Client: My target is an SRR1-like domain-containing protein from Pentapetalae, a group of flowering plants.

Its sequence is: MAASAKIVTLDNHTCNGEWTIVLPRRGKQRRNFPKTRTSEAQQQPWVPTDLESDPNRQTKLIEKMQICMKKVENSQFYTNLLEQVRTPEIMDCFHRVLGSESKMQMVIYGIGSIESYETPRIQLSIAILMRKEFSWIGDIEVFDPVLSATESRVLEALGCYVLSVNEHGRRRVTKPTLFYMPHCEAELYDNLLQANWGVEPLNQIVLFGNSFDVYQYLSEFRNSTLVDSSRHIVAVREFTHEYVIKICSNDYFAAFHDSSWHFFSPVLETELQLFKKM

My starting minibinder, 69 residues long, is: GKEEKIEEMRQDLEFLRENVDDPVERDIIEYLAEVAEEYARTDVPDEKLGALYTIIAVYAFQARYSGDW

Folding the sequences together gives this model.
Amino acid sequence: MAASAKIVTLDNHTCNGEWTIVLPRRGKQRRNFPKTRTSEAQQQPWVPTDLESDPNRQTKLIEKMQICMKKVENSQFYTNLLEQVRTPEIMDCFHRVLGSESKMQMVIYGIGSIESYETPRIQLSIAILMRKEFSWIGDIEVFDPVLSATESRVLEALGCYVLSVNEHGRRRVTKPTLFYMPHCEAELYDNLLQANWGVEPLNQIVLFGNSFDVYQYLSEFRNSTLVDSSRHIVAVREFTHEYVIKICSNDYFAAFHDSSWHFFSPVLETELQLFKKM
Amino acid sequence: GKEEKIEEMRQDLEFLRENVDDPVERDIIEYLAEVAEEYARTDVPDEKLGALYTIIAVYAFQARYSGDW
């Protein structure tokens, strides 16, 4: 039974403010603010809910991550992943997105609590190992509103930059970018697509995340919020080339089932604009 | 097979009912539960069943591991 860190609303990134843990495992009303569901691009100021930063927690988490990265590095899953990325067909896709740039930025959304759970640590390990393996992967930015101050410091010690704003996935690209978003809800992918809805920006994106084939049936559903959360996903599918990840054991199934590399190749702005009028 | 996927979806939906408080998300969860039981009773294509399984699993994943975006 894990206790979540208490949520305290702070005006800024002050460490002087005292935070109070008001934990029940459930039934805490302070967390029940409605999600932001507007199409308006809004960047939310963010501070960690758990501001405690104990050097012992930090050291222990670094050790957990080092153990996890070593296990993942030696796994058949990671071996298969590297082999897939190195195939000429997929490398050609990465090179097309990269264009004349020597590196693409990595942006990790939705990684989860790496201190509390192994599955997030496995997902993060893959991202860090890939940057180590491929010289064309550059700086890593990372964000999840669940991250504690301790987790943020460990991510920074591992060479990632933790964002200070909740972008809700609405990152407009200006350079080749790999979005590493394993197991995100449809709304987060849809927000990313909406923010980049154009021939030029879509062609600058690589997405690692859930296969969009999963969402093709949502238009048949009778829940309007669920349908609306996937409108761009459904529309972009005809411009999307996916390469599905091979899962070879239960340890990696929870972290990566139905995940794909996504590459986008729209050609005509008018094709994208017809969807927006709908 | 199908029976295993349906049971896993039911477990994920039960977890979601216990751990999600937002009214909009709860409406989605109850709708997905209705679809899961419909799929259990009918002869749906494997692709539809697999898609529903993954959608529910991702909701459960976010509720377990991630924060409120």
């Amino acid at each position: 039974m894990a206790a979540s860190a208490k949520i305290v609303t702070l005006d800024n990134h002050t460490c002087n403010g005292e935070w109070t843990i008001v934990l029940p495992r459930r039934g805490k009303q302070r967390r029940n603010f409605p999600k932001t569901r507007t199409s308006e691009a809004q960047q939310q100021p963010w501070v960690p809910t758990d501001l405690e930063s104990d050097p012992n927690r930090q050291t222990k988490l670094i050790e957990k991550m080092q153990i996890c990265m070593k296990k993942v590095e030696n796994s058949q899953f990671y071996t298969n992943l590297l082999e897939q990325v190195r195939t000429p067909e997929i490398m050609d896709c990465f090179h097309r997105v990269l264009g004349s740039e020597s590196k693409m930025q990595m942006v990790i959304y939705g990684i989860g609590s790496i201190e509390s759970y192994e599955t997030p640590r496995i997902q993060l390990s893959i991202a860090i190992l890939m940057r180590k393996e491929f010289s064309w992967i550059g700086d890593i930015e990372v964000f999840d509103p669940v991250l504690s101050a301790t987790e943020s410091r460990v991510l920074e010690a591992l060479g990632c930059y933790v964002l200070s704003v909740n972008e809700h996935g609405r990152r407009r690209v200006t350079k080749p970018t790999l979005f590493y978003m394993p197991h995100c809800e449809a709304e987060l992918y849809d927000n990313l697509l909406q923010a980049n809805w154009g021939v030029e920006p879509l062609n600058q994106i690589v997405l690692f995340g859930n296969s969009f084939d999963v969402y093709q049936y949502l238009s048949e559903f009778r829940n309007s919020t669920l349908v609306d959360s996937s409108r761009h996903i459904v529309a972009v599918r005809e411009f999307t080339h996916e390469y599905v990840i091979k899962i070879c054991s239960n340890d990696y199934f929870a972290a990566f089932h139905d995940s794909s590399w996504h590459f986008f190749s729209p050609v005509l702005e008018t094709e994208l604009q017809l969807f927006k009028k709908m | 097979g199908k029976e295993e996927k349906i049971e896993e979806m039911r477990q994920d939906l039960e977890f979601l009912r216990e751990n999600v408080d937002d009214p909009v998300e709860r409406d989605i969860i109850e709708y997905l539960a209705e679809v899961a039981e419909e799929y259990a009773r009918t002869d749906v294509p494997d692709e539809k069943l697999g898609a529903l399984y993954t959608i529910i699993a991702v909701y459960a994943f976010q509720a377990r591991y991630s924060g409120d975006w």

What site does it occupy?

Consultant: Its third helix lies across the target's Val214, Tyr215, His183 and Tyr117. Its second helix meets the target's Thr225 and Leu226, and its tail reaches the loop around Asp144. All structures and binding effects here are computer predictions, not laboratory measurements.

Client: What does Trp69Arg, at the tip of the binder's tail, do?

Consultant: Computed binding goes down sharply. Trp69 nestles among target residues including Tyr109, Phe143, Pro145 and Leu188, while the arginine variant cannot be placed reliably. A charged side chain probably suits this largely nonpolar pocket poorly. The starting design remains the incumbent, the best so far, on which each step builds.

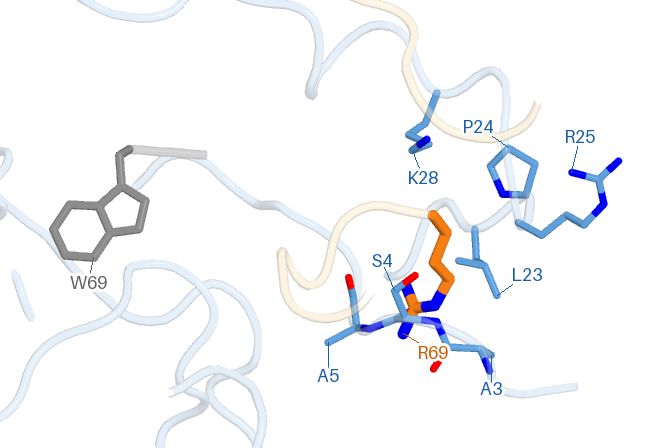
Trp69Arg is overlaid on the earlier pose near target Leu23, Pro24 and Arg25, with the old side chain gray, the new one orange and target residues blue. Here and below, any dashes link polar atoms that lie close in one sampled model; the text counts only contacts that most of the models share.

Client: What about Thr54Tyr with Ile55Thr, in the third helix?

Consultant: The pair is predicted to be very harmful. Thr54 hydrogen-bonds to target Asp258, and Ile55 rests against target Val214, Tyr215 and Leu218. The variant has no dependable pose. Crowding by tyrosine or lost hydrophobic contact could each be responsible.

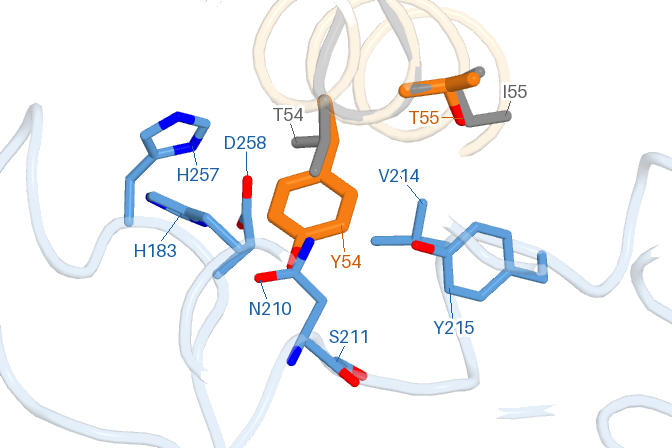
Thr54Tyr and Ile55Thr are overlaid on the earlier pose near target Val214, Tyr215 and Asp258.

Client: And Arg64Lys, near that helix's end?

Consultant: It is predicted to be harmless, without displacing the incumbent. Arginine grazes target Tyr117, and lysine leans on it more fully. Both are long and positive, which may explain the similar result.

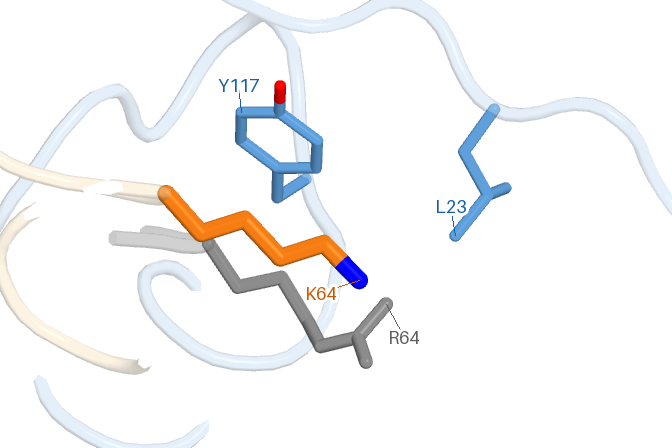
Arg64Lys appears with target Leu23 and Tyr117.

Client: How does Ala51Leu, in the third helix, fare with Trp69Ile?

Consultant: That variant is predicted to bind much more weakly. Ala51 fits against target Val214 and Tyr217, and Trp69 fills its pocket, but the new side chains have no trustworthy placement. Isoleucine may be too small or leucine too large; this step cannot separate them.

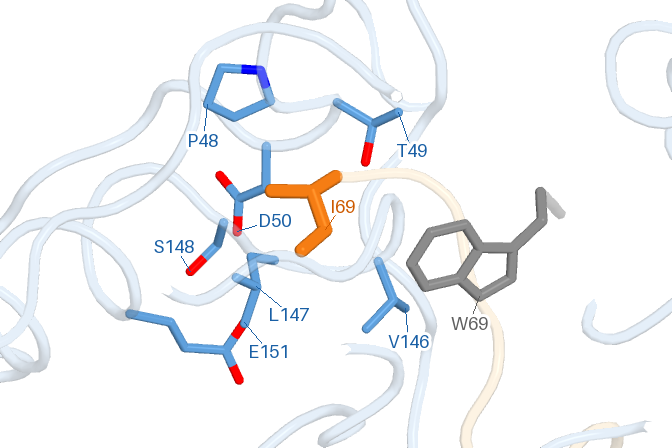
Trp69Ile is overlaid on the earlier pose near target Val146, Leu147 and Ser148.

Client: What happens with Thr54Ser and Tyr65Trp, both in the third helix?

Consultant: Computed binding goes up, and this becomes the incumbent. Ser54 hydrogen-bonds to target His257, replacing threonine's contacts with Val214 and Asp258. Trp65 keeps tyrosine's backbone hydrogen bond to target Ser113 and its packing against Tyr117, Thr119 and Pro120, and also reaches Ala254. The larger ring may cover that patch better, but the binder also shifts, and neither mutation can take sole credit.

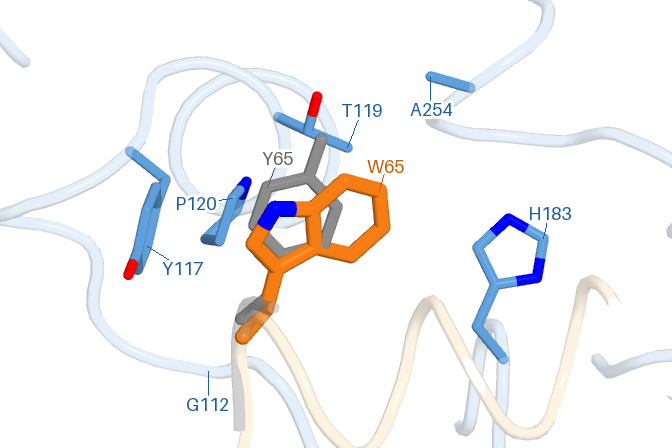
Tyr65Trp appears with target Tyr117, Thr119, Pro120 and Ala254.

Client: From there, what about Glu8Leu in the first helix and Val58His in the third?

Consultant: Together they are predicted to be harmful, so neither is kept. Leu8 touches target Ile21, where glutamate has no steady partner. Val58 sits against target His183, Cys184 and Asn210; histidine retains only Asn210 and adds a hydrogen bond to Asp258. A polar ring may fit worse than compact valine, though Leu8 could contribute.

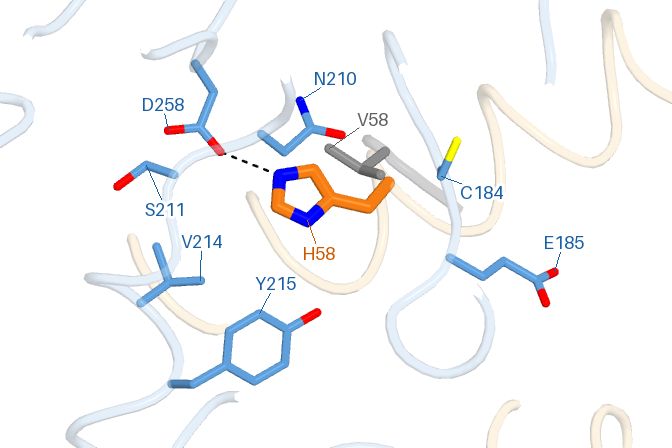
Val58His appears with target Cys184, Asn210 and Asp258.

Client: And Val20Trp, in the loop after the first helix, with Val58Trp?

Consultant: Computed binding goes down steeply. Val20 has no lasting target contact, whereas Val58 lies within the interface, and the variant finds no convincing pose. I suspect excess bulk at position 58, although the mutations are not separated.

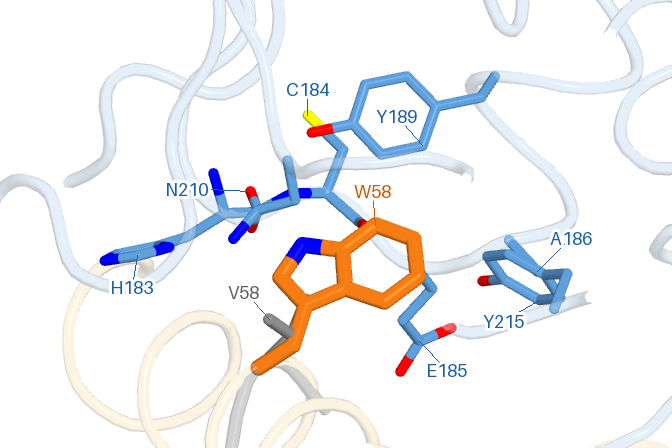
Val58Trp is overlaid on the earlier pose near target His183, Cys184 and Asn210.

Client: What does Trp69Arg do on the present incumbent?

Consultant: Again it is predicted to be very harmful. Tryptophan still occupies its pocket, with backbone hydrogen bonds to target Asn166 and His168, and arginine again leaves the pose uncertain. That suggests the ring anchors the binder.

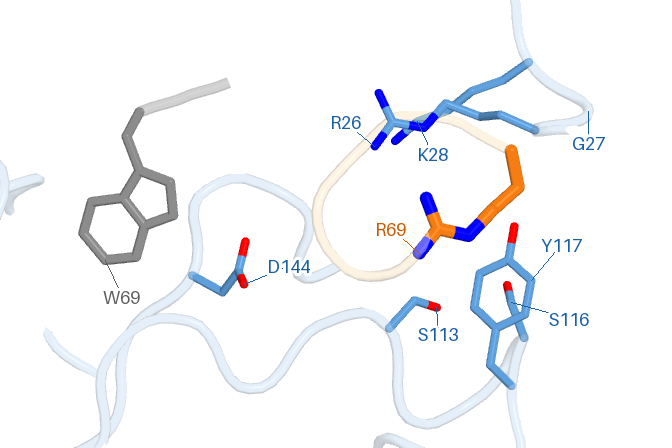
Trp69Arg is overlaid on the earlier pose near target Ser113, Tyr117 and Asp144.

Client: How about the charge reversal Glu8Lys?

Consultant: Computed binding is essentially unchanged, and Glu8 stays. Neither side chain engages the target consistently in this pose, which probably explains why the charge matters little.

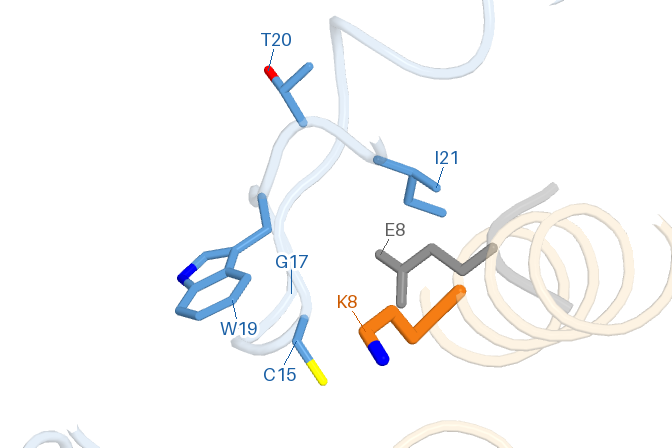
Glu8Lys appears with target Trp19, Thr20 and Ile21.

Client: What about Tyr31Glu, in the second helix?

Consultant: It is predicted to be helpful, giving a new incumbent. Tyrosine lies against target Arg222, Asn223 and Leu226 and hydrogen-bonds to the Arg222 backbone. Glutamate instead hydrogen-bonds to target Ser224 and Thr225 and to the backbone of Thr225 and Leu226. Hydroxyls and backbone amides are natural partners for a carboxylate, which likely explains the gain. Elsewhere, binder Asp12 gains a salt bridge to target Lys6.

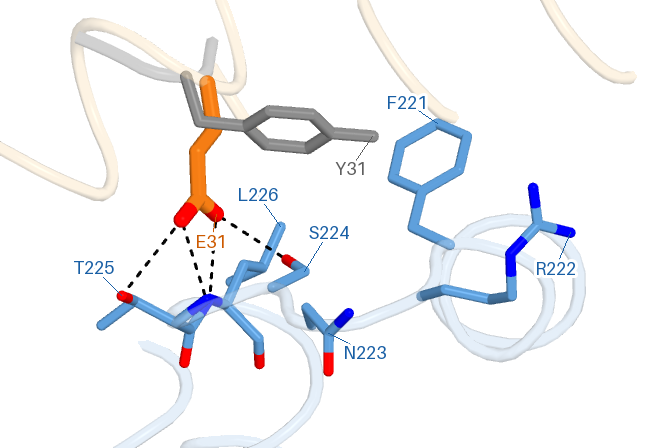
Tyr31Glu appears with target Ser224, Thr225 and Leu226.

Client: And Tyr59His, in the third helix?

Consultant: This variant is predicted to bind far more weakly. Tyr59 lies against target Glu185 and hydrogen-bonds to the Ala186 backbone. Histidine bonds to Glu185 instead, the binder moves, and salt bridges to target Lys6 and Arg37 disappear. The shorter ring probably cannot match tyrosine's reach.

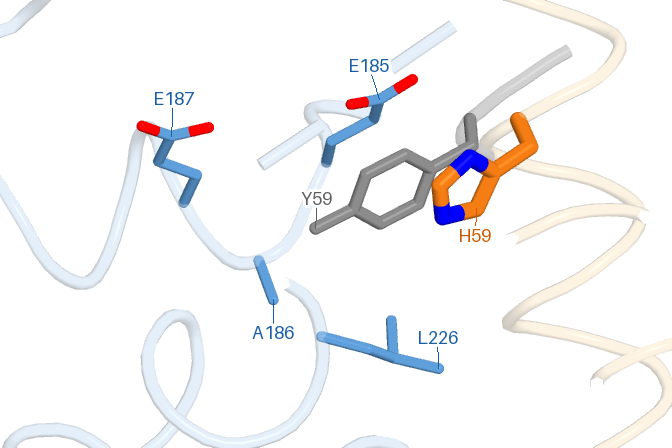
Tyr59His appears with target Glu185 and Ala186.

Client: How do Phe15Asn in the first helix and Ile28Gly in the second fare?

Consultant: They are predicted to be very harmful together. Phe15 contacts target Ala3, while asparagine only brushes Leu23 and Arg25. Ile28 covers target Thr225 and Leu226, while glycine offers just a backbone hydrogen bond to Asn223 in a shifted pose. Both remove hydrophobic surface, and glycine can loosen a helix, so either could matter.

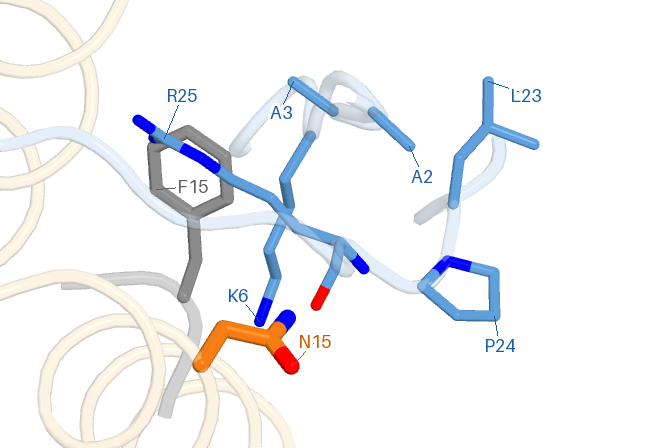
Phe15Asn appears with target Ala3, Leu23 and Arg25.

Client: What happens when Ser54Thr is combined with Arg64Lys?

Consultant: Computed binding goes down a long way. Ser54 now hydrogen-bonds to target Asp258; threonine keeps that bond and adds packing against Val214 and His257. Lys64 stays on target Tyr117 but loses arginine's contact with Ala3. The pose shifts, breaking the bonds from binder Glu31 to target Ser224 and from binder Asp12 to target Lys6. The local contacts hardly explain so large a drop, and Arg64Lys being harmless in the starting design does not clear it here.

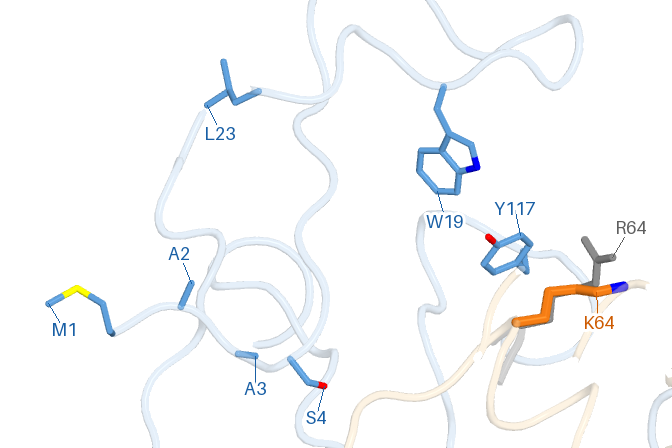
Arg64Lys appears with target Ala3 and Tyr117.

Client: And Arg64Tyr alone?

Consultant: It is predicted to be harmless but brings no gain, so Arg64 stays. Tyrosine keeps target Tyr117 and trades Ala3 for Arg26 and Gly27. The binder shifts and loses its salt bridge to target Lys6, so gains and losses may cancel.

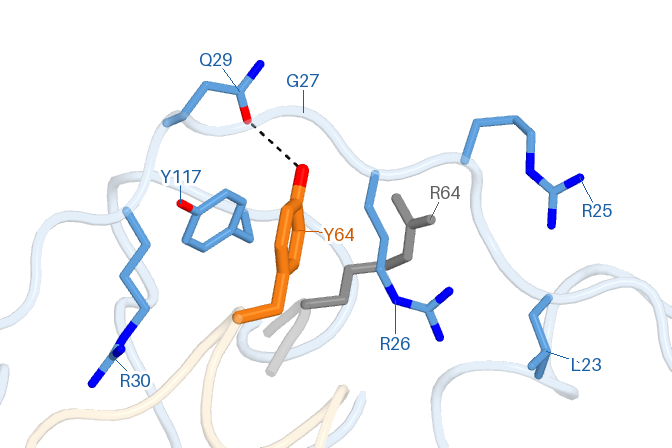
Arg64Tyr appears with target Arg26, Gly27 and Tyr117.

Client: What about Ser66Met, in the tail?

Consultant: It is predicted to bind much more weakly. Serine hydrogen-bonds to target Asp144, whereas methionine touches Gly110. The pose changes, and binder Val58, Tyr59 and Gln62 each lose a contact. A small hydroxyl side chain seems to help seat the tail and neighboring helix.

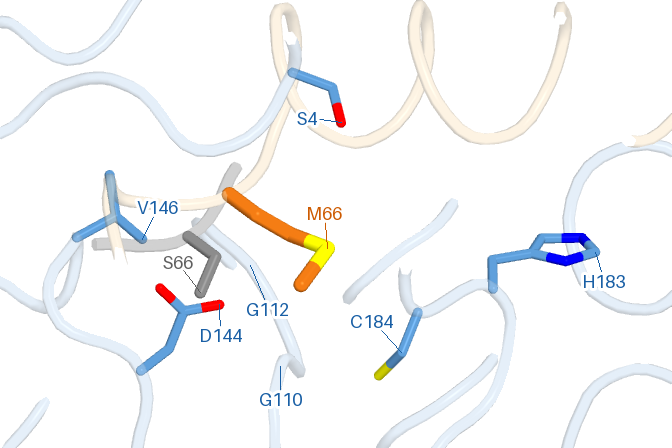
Ser66Met appears with target Gly110 and Asp144.

Client: Which design is best overall?

Consultant: The incumbent carrying Tyr31Glu, Thr54Ser and Tyr65Trp. It is predicted to bind far more tightly than the start, with a confidently modelled interface.

Its sequence is: GKEEKIEEMRQDLEFLRENVDDPVERDIIEELAEVAEEYARTDVPDEKLGALYSIIAVYAFQARWSGDW

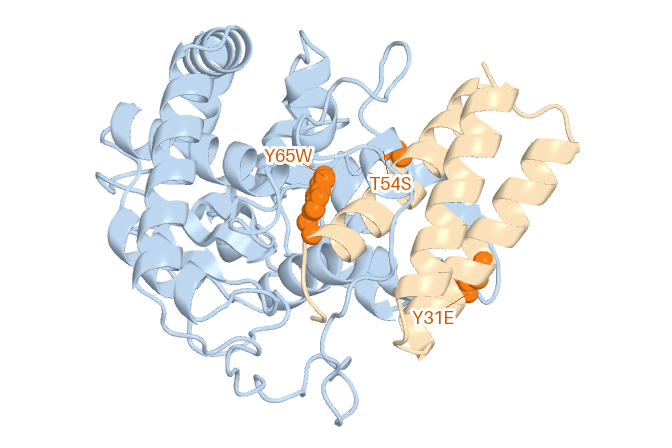
The final complex shows the target in pale blue and the binder in pale orange, with Tyr31Glu, Thr54Ser and Tyr65Trp as orange spheres.

Client: So what does this target want from a binder?

Consultant: The predictions favor Trp69 filling the target pocket by Tyr109 and Phe143, small polar Ser66 beside target Asp144, Tyr59 reaching the target's Ala186 backbone, and Glu31 accepting hydrogen bonds around target Thr225. Single mutations support each of these.

Paired mutations point, less certainly, to Ser54 together with Trp65, compact Ala51 and Val58, and hydrophobic Phe15, Ile28 and Ile55. Binder position 64 tolerates some variety. So does position 8 when tested, although Glu8 forms a salt bridge with target Lys6 in the final design.

The predictions argue against arginine at binder position 69, histidine at 59 and methionine at 66, and probably against adding bulk at 54 or 58 or stripping hydrophobic side chains from the contacting helices.